Mutating a minibinder against a WXG100 family protein

The target is a WXG100 family type VII secretion target from a Chloroflexota bacterium.

Target sequence: MSPIYNKLGESPVWHINIDQIQRTGISEELDDDLAQLCTDLGDLWSAQLSFTEKLNAFLDHPNDWSKISENLADIRAEVDHIRWHSTSIESPLDTMGQYAYSQLED

Starting binder sequence: NLPRRLAEVMLRFYFESTDITFKRSKEISERKYESAEEAFEALERFLEKALELYEELLEEIDEVIEEDEEEEAQ

The predicted pose of the binder on its target:
Amino acid sequence: MSPIYNKLGESPVWHINIDQIQRTGISEELDDDLAQLCTDLGDLWSAQLSFTEKLNAFLDHPNDWSKISENLADIRAEVDHIRWHSTSIESPLDTMGQYAYSQLED
Amino acid sequence: NLPRRLAEVMLRFYFESTDITFKRSKEISERKYESAEEAFEALERFLEKALELYEELLEEIDEVIEEDEEEEAQ
């Protein structure tokens, strides 16, 4: 997880989870699916932080009507971002899960 | 008062969002999994719960706004 973690500083929580998953046997042929998953998880992390920051920004200026309207629109946009990336993650996550399950069989 | 009612909703969801973003993410990342399948299932459940929370916030925001509009119409 390269540029996404730079935005957050140093806590690559999602990268650590993906790294652990990679060590359990995901083959090289799933590299594109893993890259998409990492990208979507990084974007989800950024959206979660932005969502939390927008909630905090609302609480800092609760009586400024122009900021309230703008913050509500931004909060809705961040939920839309989270929904979009959660949906985008379903395909690569399902593909890698099916592959991992097949590796438990002999 | 709409700003105050919205602030109460935002405060509650701020704490819940912080818990998901930092505490629950850390728990999932530090957990030892016996298989990649187990790890993927845990990730899926985490994402489903997080999305449920964010959707609930949007519903509560709409409810607070609707209640305020009804009160102003009286």

Every structure and binding effect described here is a computer prediction, not a measurement.

Assuming the Phe22Gln mutant were built, would it be predicted to bind better than the parent sequence, meaning the best binder so far? Probably not; it is expected to fall short. Phe22, in the binder's first helix, rests against the target's Trp45 and Leu49. Glutamine replaces that hydrophobic ring with a polar amide, and the mutant cannot be placed reliably on the target. Phe22 stays.

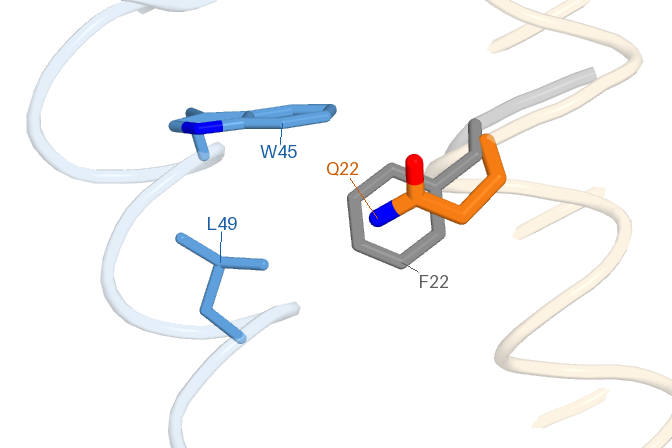
Phe22Gln near Trp45 and Leu49, with the old side chain in gray, the new one in orange and the target's residues in blue. In every panel, a dashed line is a polar contact in that particular model; only those that persist from model to model count as bonds in the text.

Would Phe22Glu likely compromise the binder's hold on the target? Unlikely; the hold is predicted to tighten. Glutamate gives up the contacts with the target's Trp45 and Leu49 and finds no lasting partner, so the contacts do not explain the gain. Since the similarly shaped glutamine does poorly, the negative charge may matter. This mutant becomes the parent sequence.

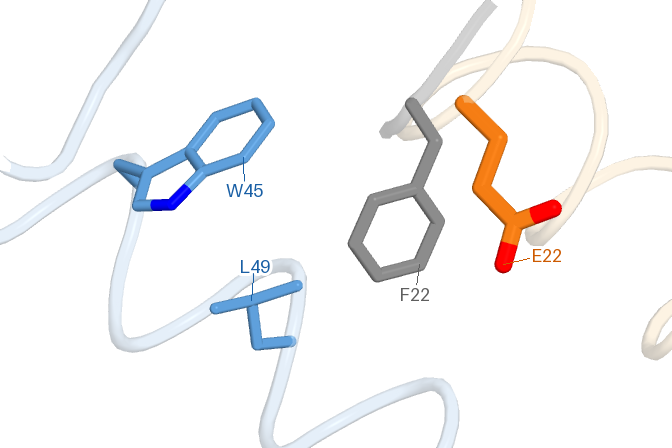
Phe22Glu beside the target's Trp45 and Leu49.

Should we expect Met10Trp/Phe40Trp/Leu47Val to boost binding? No, expect a steep decline. Met10, in the first helix, meets the target's Phe58, Leu59 and Ile75. In the second helix, Phe40 nestles among the target's Ile21, Leu93, Met96, Gly97 and Ala100, and Leu47 touches its Leu44 and Ile89. No dependable complex emerges for the mutant. The tryptophans may overfill their sites, though no single mutation can be blamed, and none is kept.

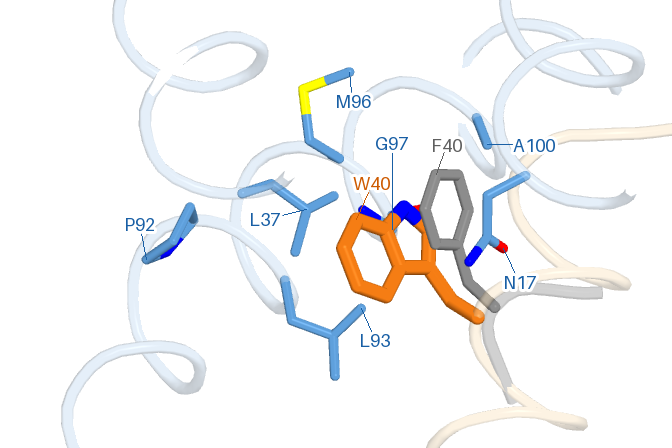
Phe40Trp, overlaid on the earlier design's pose, near the target's Leu93, Met96, Gly97 and Ala100.

If Tyr33Met were built, would it be expected to outperform the parent sequence? Probably not; it is predicted to fall far short. Tyr33 lies in the loop between the binder's helices and only grazes the target's Gln20, yet with methionine the binding mode becomes uncertain. So faint a contact hardly explains this; the ring may help shape the loop. Tyr33 stays.

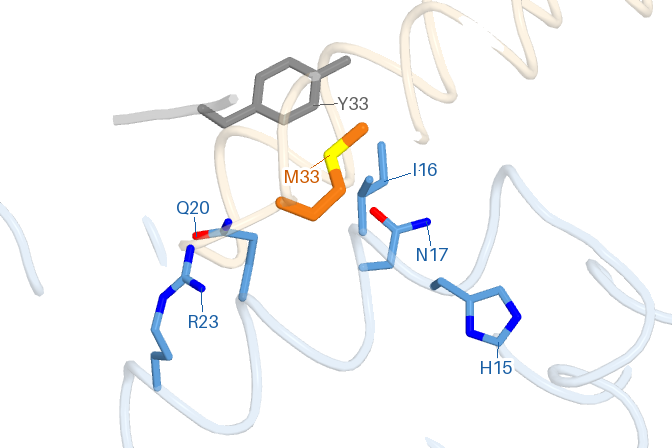
Tyr33Met, overlaid on the earlier design's pose, near the target's Ile16, Asn17 and Gln20.

Is Thr21Arg predicted to weaken the binder's grip? Yes, and probably severely. Thr21, in the first helix, sits against the target's Trp45, while the arginine mutant has no trustworthy position on the target. A long, charged side chain may fit badly where a compact one lies close to an aromatic ring. The mutation is dropped.

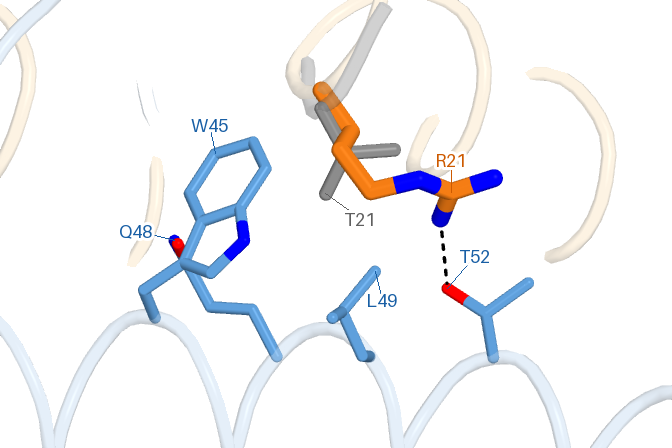
Thr21Arg among the target's Trp45, Gln48, Leu49 and Thr52.

Can we expect stronger binding from Met10Lys/Tyr14Phe/Glu44Asp? No, expect much weaker binding. Lysine brings a charge to Met10's hydrophobic site by the target's Phe58, Leu59 and Ile75. Tyr14, which lies along the target's Thr52, Leu55, Asn56 and Leu59, loses its hydroxyl, and Glu44, against the target's Leu93, is shortened. The mutant's placement is unresolved. Burying a charge is a plausible cause, but it is not tested alone. The parent sequence stands.

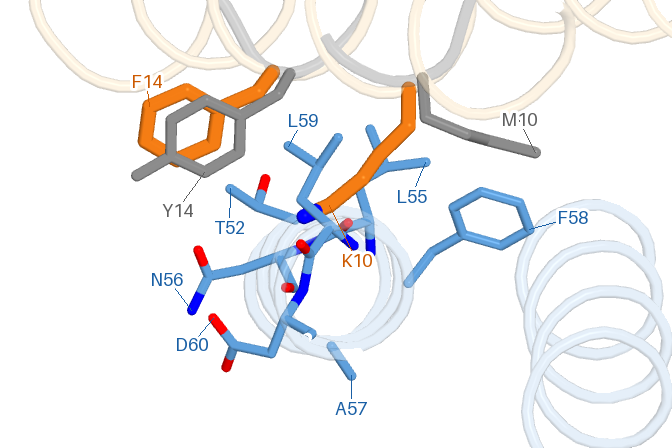
Met10Lys and Tyr14Phe, overlaid on the earlier design's pose, near the target's Thr52, Leu55, Asn56, Phe58 and Leu59.

Would a Thr21Ile/Ser35Phe/Tyr54Phe mutant beat the parent sequence in predicted binding? Probably not; it is expected to lose by a wide margin. Thr21 touches the target's Trp45, and the loop residue Ser35 its Leu104. Tyr54, in the second helix, hydrogen-bonds to the target's Gln48 while its ring meets Phe51, Val79 and Ile82. Phenylalanine cannot make that bond, and all three mutations remove a hydroxyl, so any could contribute. The mutant yields no convincing complex and is set aside.

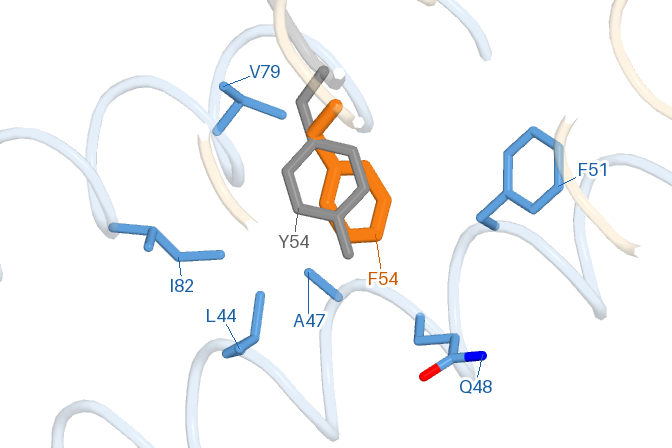
Tyr54Phe among the target's Gln48, Phe51, Val79 and Ile82.

Would Ser25Val loosen the binder's modelled hold? Yes, most likely by a lot. Ser25, in the first helix, brushes the target's Val13 and Trp45. Those hydrophobic neighbors might seem to suit valine, but the mutant's docking is unreliable. Its branched side chain may crowd the site or disfavor the helix. Ser25 stays.

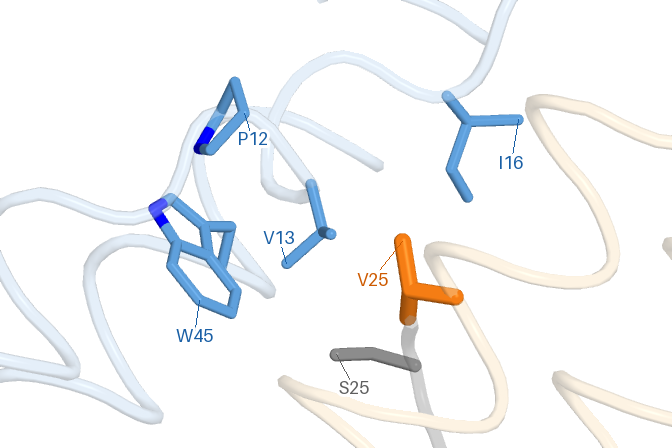
Ser25Val near the target's Val13, Ile16 and Trp45.

Should we expect Ile20Met/Tyr33His/Phe40Trp to improve binding? No, a large drop is predicted. Ile20, in the first helix, and Tyr33 make only glancing contact with the target's Gln48 and Gln20, respectively, whereas Phe40 fills the hydrophobic site around the target's Leu93 and Met96. No clear binding mode remains. Both Phe40Trp and the loss of Tyr33 also feature in earlier poor mutants, so the cause is ambiguous. None of the three is kept.

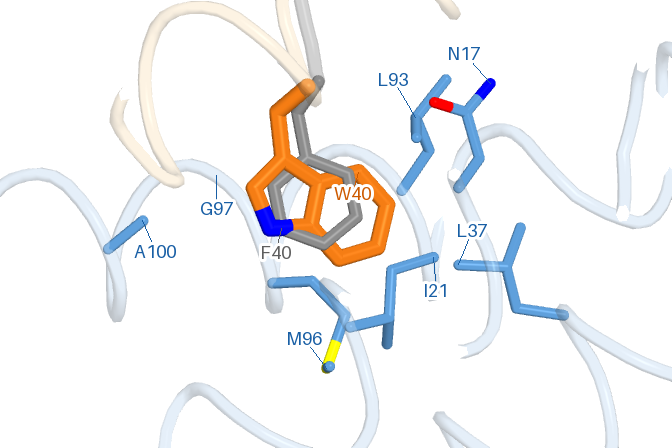
Phe40Trp near the target's Ile21, Leu37, Leu93 and Met96.

Assuming Glu37Tyr were made, would it be predicted to bind better than the parent sequence? Most likely, yes. Glu37, early in the second helix, lies against the target's Ala100, Tyr101 and Leu104, and tyrosine meets the same residues. The gain therefore seems to come from a better match: an aromatic ring suits this largely nonpolar patch more than a carboxylate does. This mutant becomes the parent sequence.

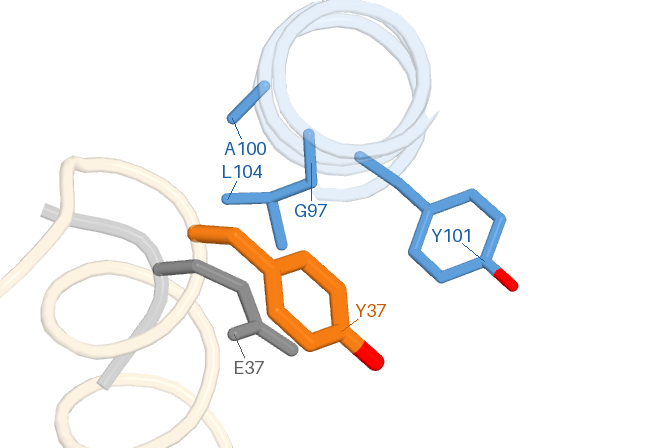
Glu37Tyr beside the target's Gly97, Ala100, Tyr101 and Leu104.

Would Leu6Tyr/Leu43Tyr/Phe46Tyr be expected to undermine the binder's hold? Yes, probably badly. Leu6, in the first helix, touches the target's Phe58. In the second helix, Leu43 and Phe46 share the target's Trp14, and Leu43 also reaches its Leu41. The tyrosines add bulk and polar hydroxyls to these greasy sites, which may be why the mutant settles into no credible arrangement. Their separate effects are unknown, and all are dropped.

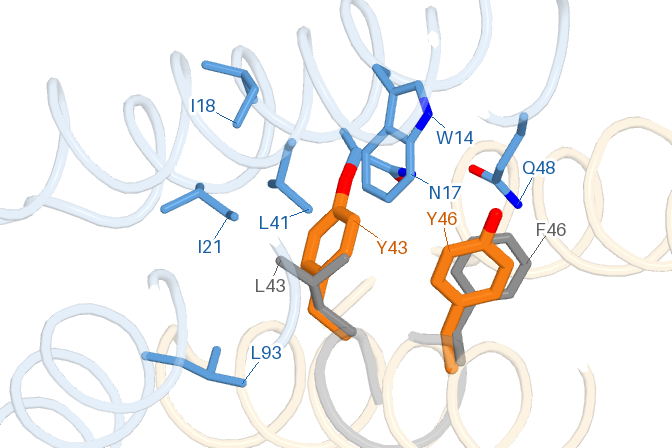
Leu43Tyr and Phe46Tyr near the target's Trp14, Ile21 and Leu41.

Should we expect a boost from Ala39Val/Leu43Val/Asp62Gln? No, expect a decline. Val39 engages the target's Asn17 and Ile21, where alanine only skims Ile21, and the binder's Thr21 picks up the target's Leu49. However, the shorter Val43 keeps the target's Trp14 but loses Leu41, and neutral Gln62 gives up the salt bridge to the target's Arg76. These losses apparently outweigh the gains, and the parent sequence is unchanged.

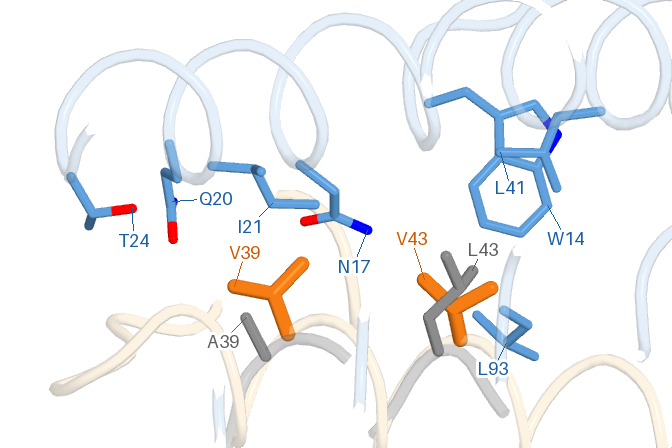
Leu43Val and Ala39Val near the target's Trp14, Asn17, Ile21 and Leu41.

If the reversion Glu22Phe were built, would it beat the parent sequence? Probably not; it is predicted to bind less well. Glu22 has no stable partner, and phenylalanine recovers the contacts with the target's Trp45 and Leu49. Elsewhere, the binder's Tyr54 loses its packing against the target's Gln48. Whether that causes the decline is unclear, but the predictions again prefer glutamate, which stays.

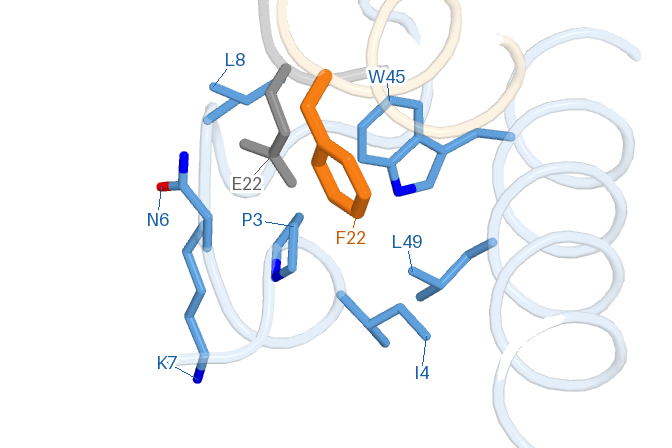
Glu22Phe near the target's Trp45, Leu49 and Lys7.

Is Ser29Gly/Glu44Arg/Leu47Thr likely to compromise binding? Unlikely; the hold is expected to strengthen. Arg44 keeps glutamate's contact with the target's Leu93 and adds a salt bridge to its Asp94, so the charge reversal may suit this acidic stretch. Thr47 retains leucine's contacts with the target's Leu44 and Ile89. Ser29, in the first helix, leans on the target's Ile16, while glycine only skims Pro12, His15 and Ile16. The binder's Thr21 also gains the target's Leu49, and the backbone of Tyr33 hydrogen-bonds to the target's Gln20. The credit cannot be divided, and all three mutations enter the parent sequence.

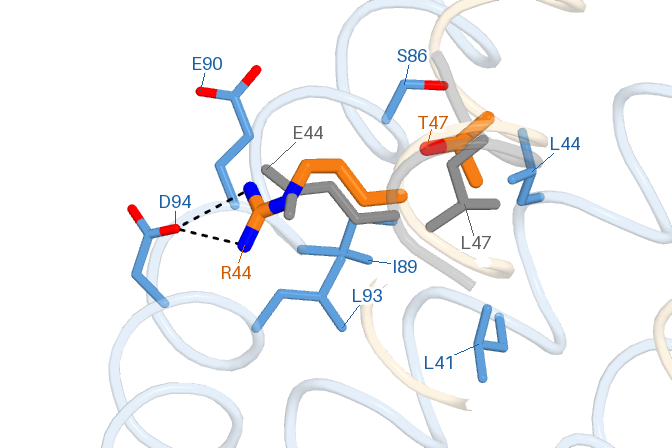
Leu47Thr and Glu44Arg near the target's Leu44, Ile89, Leu93 and Asp94.

Can Phe46Arg be expected to boost binding? No, expect a sharp fall. In the current parent sequence, Phe46 rests on the target's Val13; arginine finds no consistent partner. The binder's first helix suffers too, with Met10, Tyr14 and Ser17 losing their packing against the target's Leu59, Asn56 and Phe51, respectively. The ring may therefore help seat the whole binder. Phe46 stays.

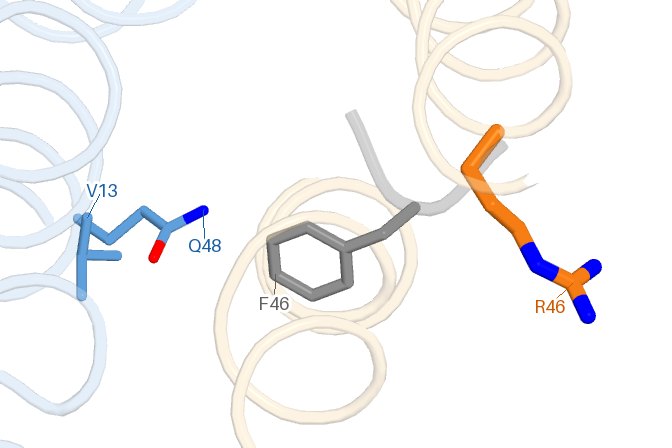
Phe46Arg near the target's Val13 and Gln48.

Would Phe46Ala, if built, outdo the parent sequence? Probably not; it is predicted to trail far behind. Alanine loses the contact with the target's Val13. The binder's Tyr33 also loses its backbone bond to the target's Gln20, and Leu43 parts from the target's Leu41. With a small residue and a charged one both doing poorly, the position seems to need a large hydrophobic side chain. Phe46 is retained.

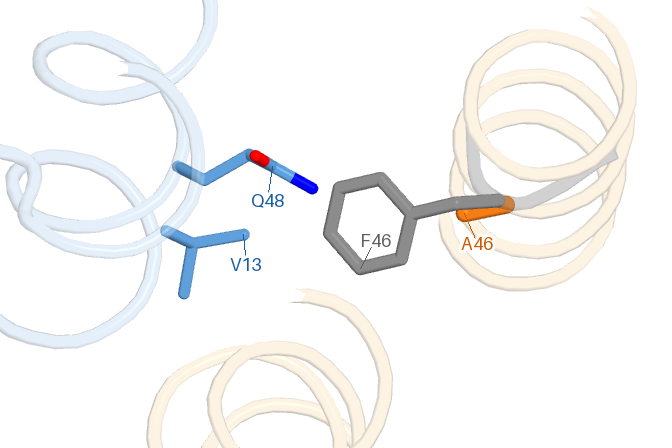
Phe46Ala near the target's Val13 and Gln48.

Would Arg31Ile/Leu43Ile/Glu48Arg be expected to weaken the binder's hold? Unlikely; a firmer hold is predicted. Arg31 in the loop and Glu48 in the second helix have no regular partners. Ile31 now grazes the target's Gln20, and Arg48 forms a salt bridge with the target's Glu90, which the binder's Arg44 also reaches. Leu43 touches the target's Ile16 and Leu41, whereas isoleucine meets Trp14, Leu41 and Leu93. The binder's Tyr37 adds the target's Gly97. Better charge pairing and hydrophobic fit may both contribute, and all three mutations are carried forward.

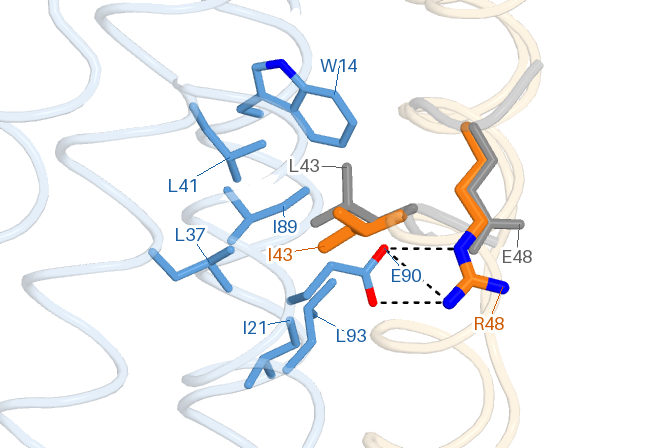
Leu43Ile and Glu48Arg near the target's Trp14, Leu41, Glu90 and Leu93.

This last mutant is the best overall. It carries Phe22Glu/Ser29Gly/Arg31Ile/Glu37Tyr/Leu43Ile/Glu44Arg/Leu47Thr/Glu48Arg and is predicted, with a confidently modelled interface, to bind far better than the starting design.

Final binder sequence: NLPRRLAEVMLRFYFESTDITEKRSKEIGEIKYESAYEAFEAIRRFTRKALELYEELLEEIDEVIEEDEEEEAQ

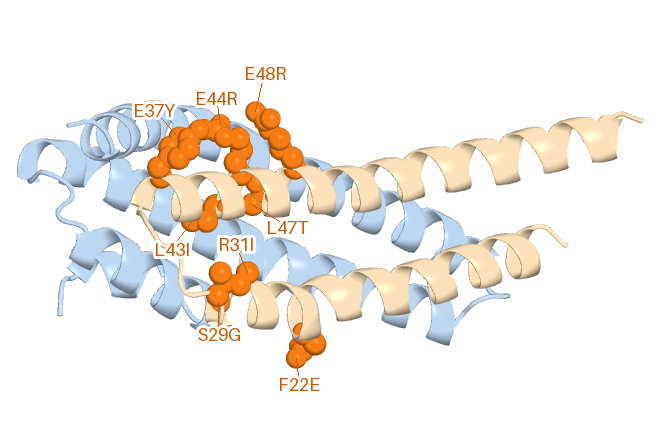
The whole final complex, with the target in pale blue, the binder in pale orange and the side chains that differ from the start as orange spheres.

What, then, does this target want from a binder? The predictions favor two helices presenting closely fitted hydrophobic side chains. On the binder's first helix, Leu6, Met10, Leu11 and Tyr14 cover the target's surface around Leu55, Phe58 and Leu59. On the second, Tyr37 suits the patch at the target's Tyr101, Phe40 the site around its Met96, and Ile43 and Phe46 its Trp14. Single mutations support the aromatic rings at positions 37 and 46 most directly.

Favored polar groups have matching partners. The binder's Arg44 and Arg48 face the target's acidic Glu90 and Asp94, while its Glu55 and Asp62 pair with the target's Arg83 and Arg76. Its Ser17 and Tyr54 hydrogen-bond to the target's Thr52 and Gln48. The predictions also favor the binder's compact Thr21 and Ser25, its loop Tyr33, and Glu22, despite that residue's lack of contacts.

They argue against arginine at binder position 21, valine at 25, methionine at 33 and removing the ring at 46. Less directly, since these changes come only in combinations, they discourage adding bulk or charge within the hydrophobic core of the interface.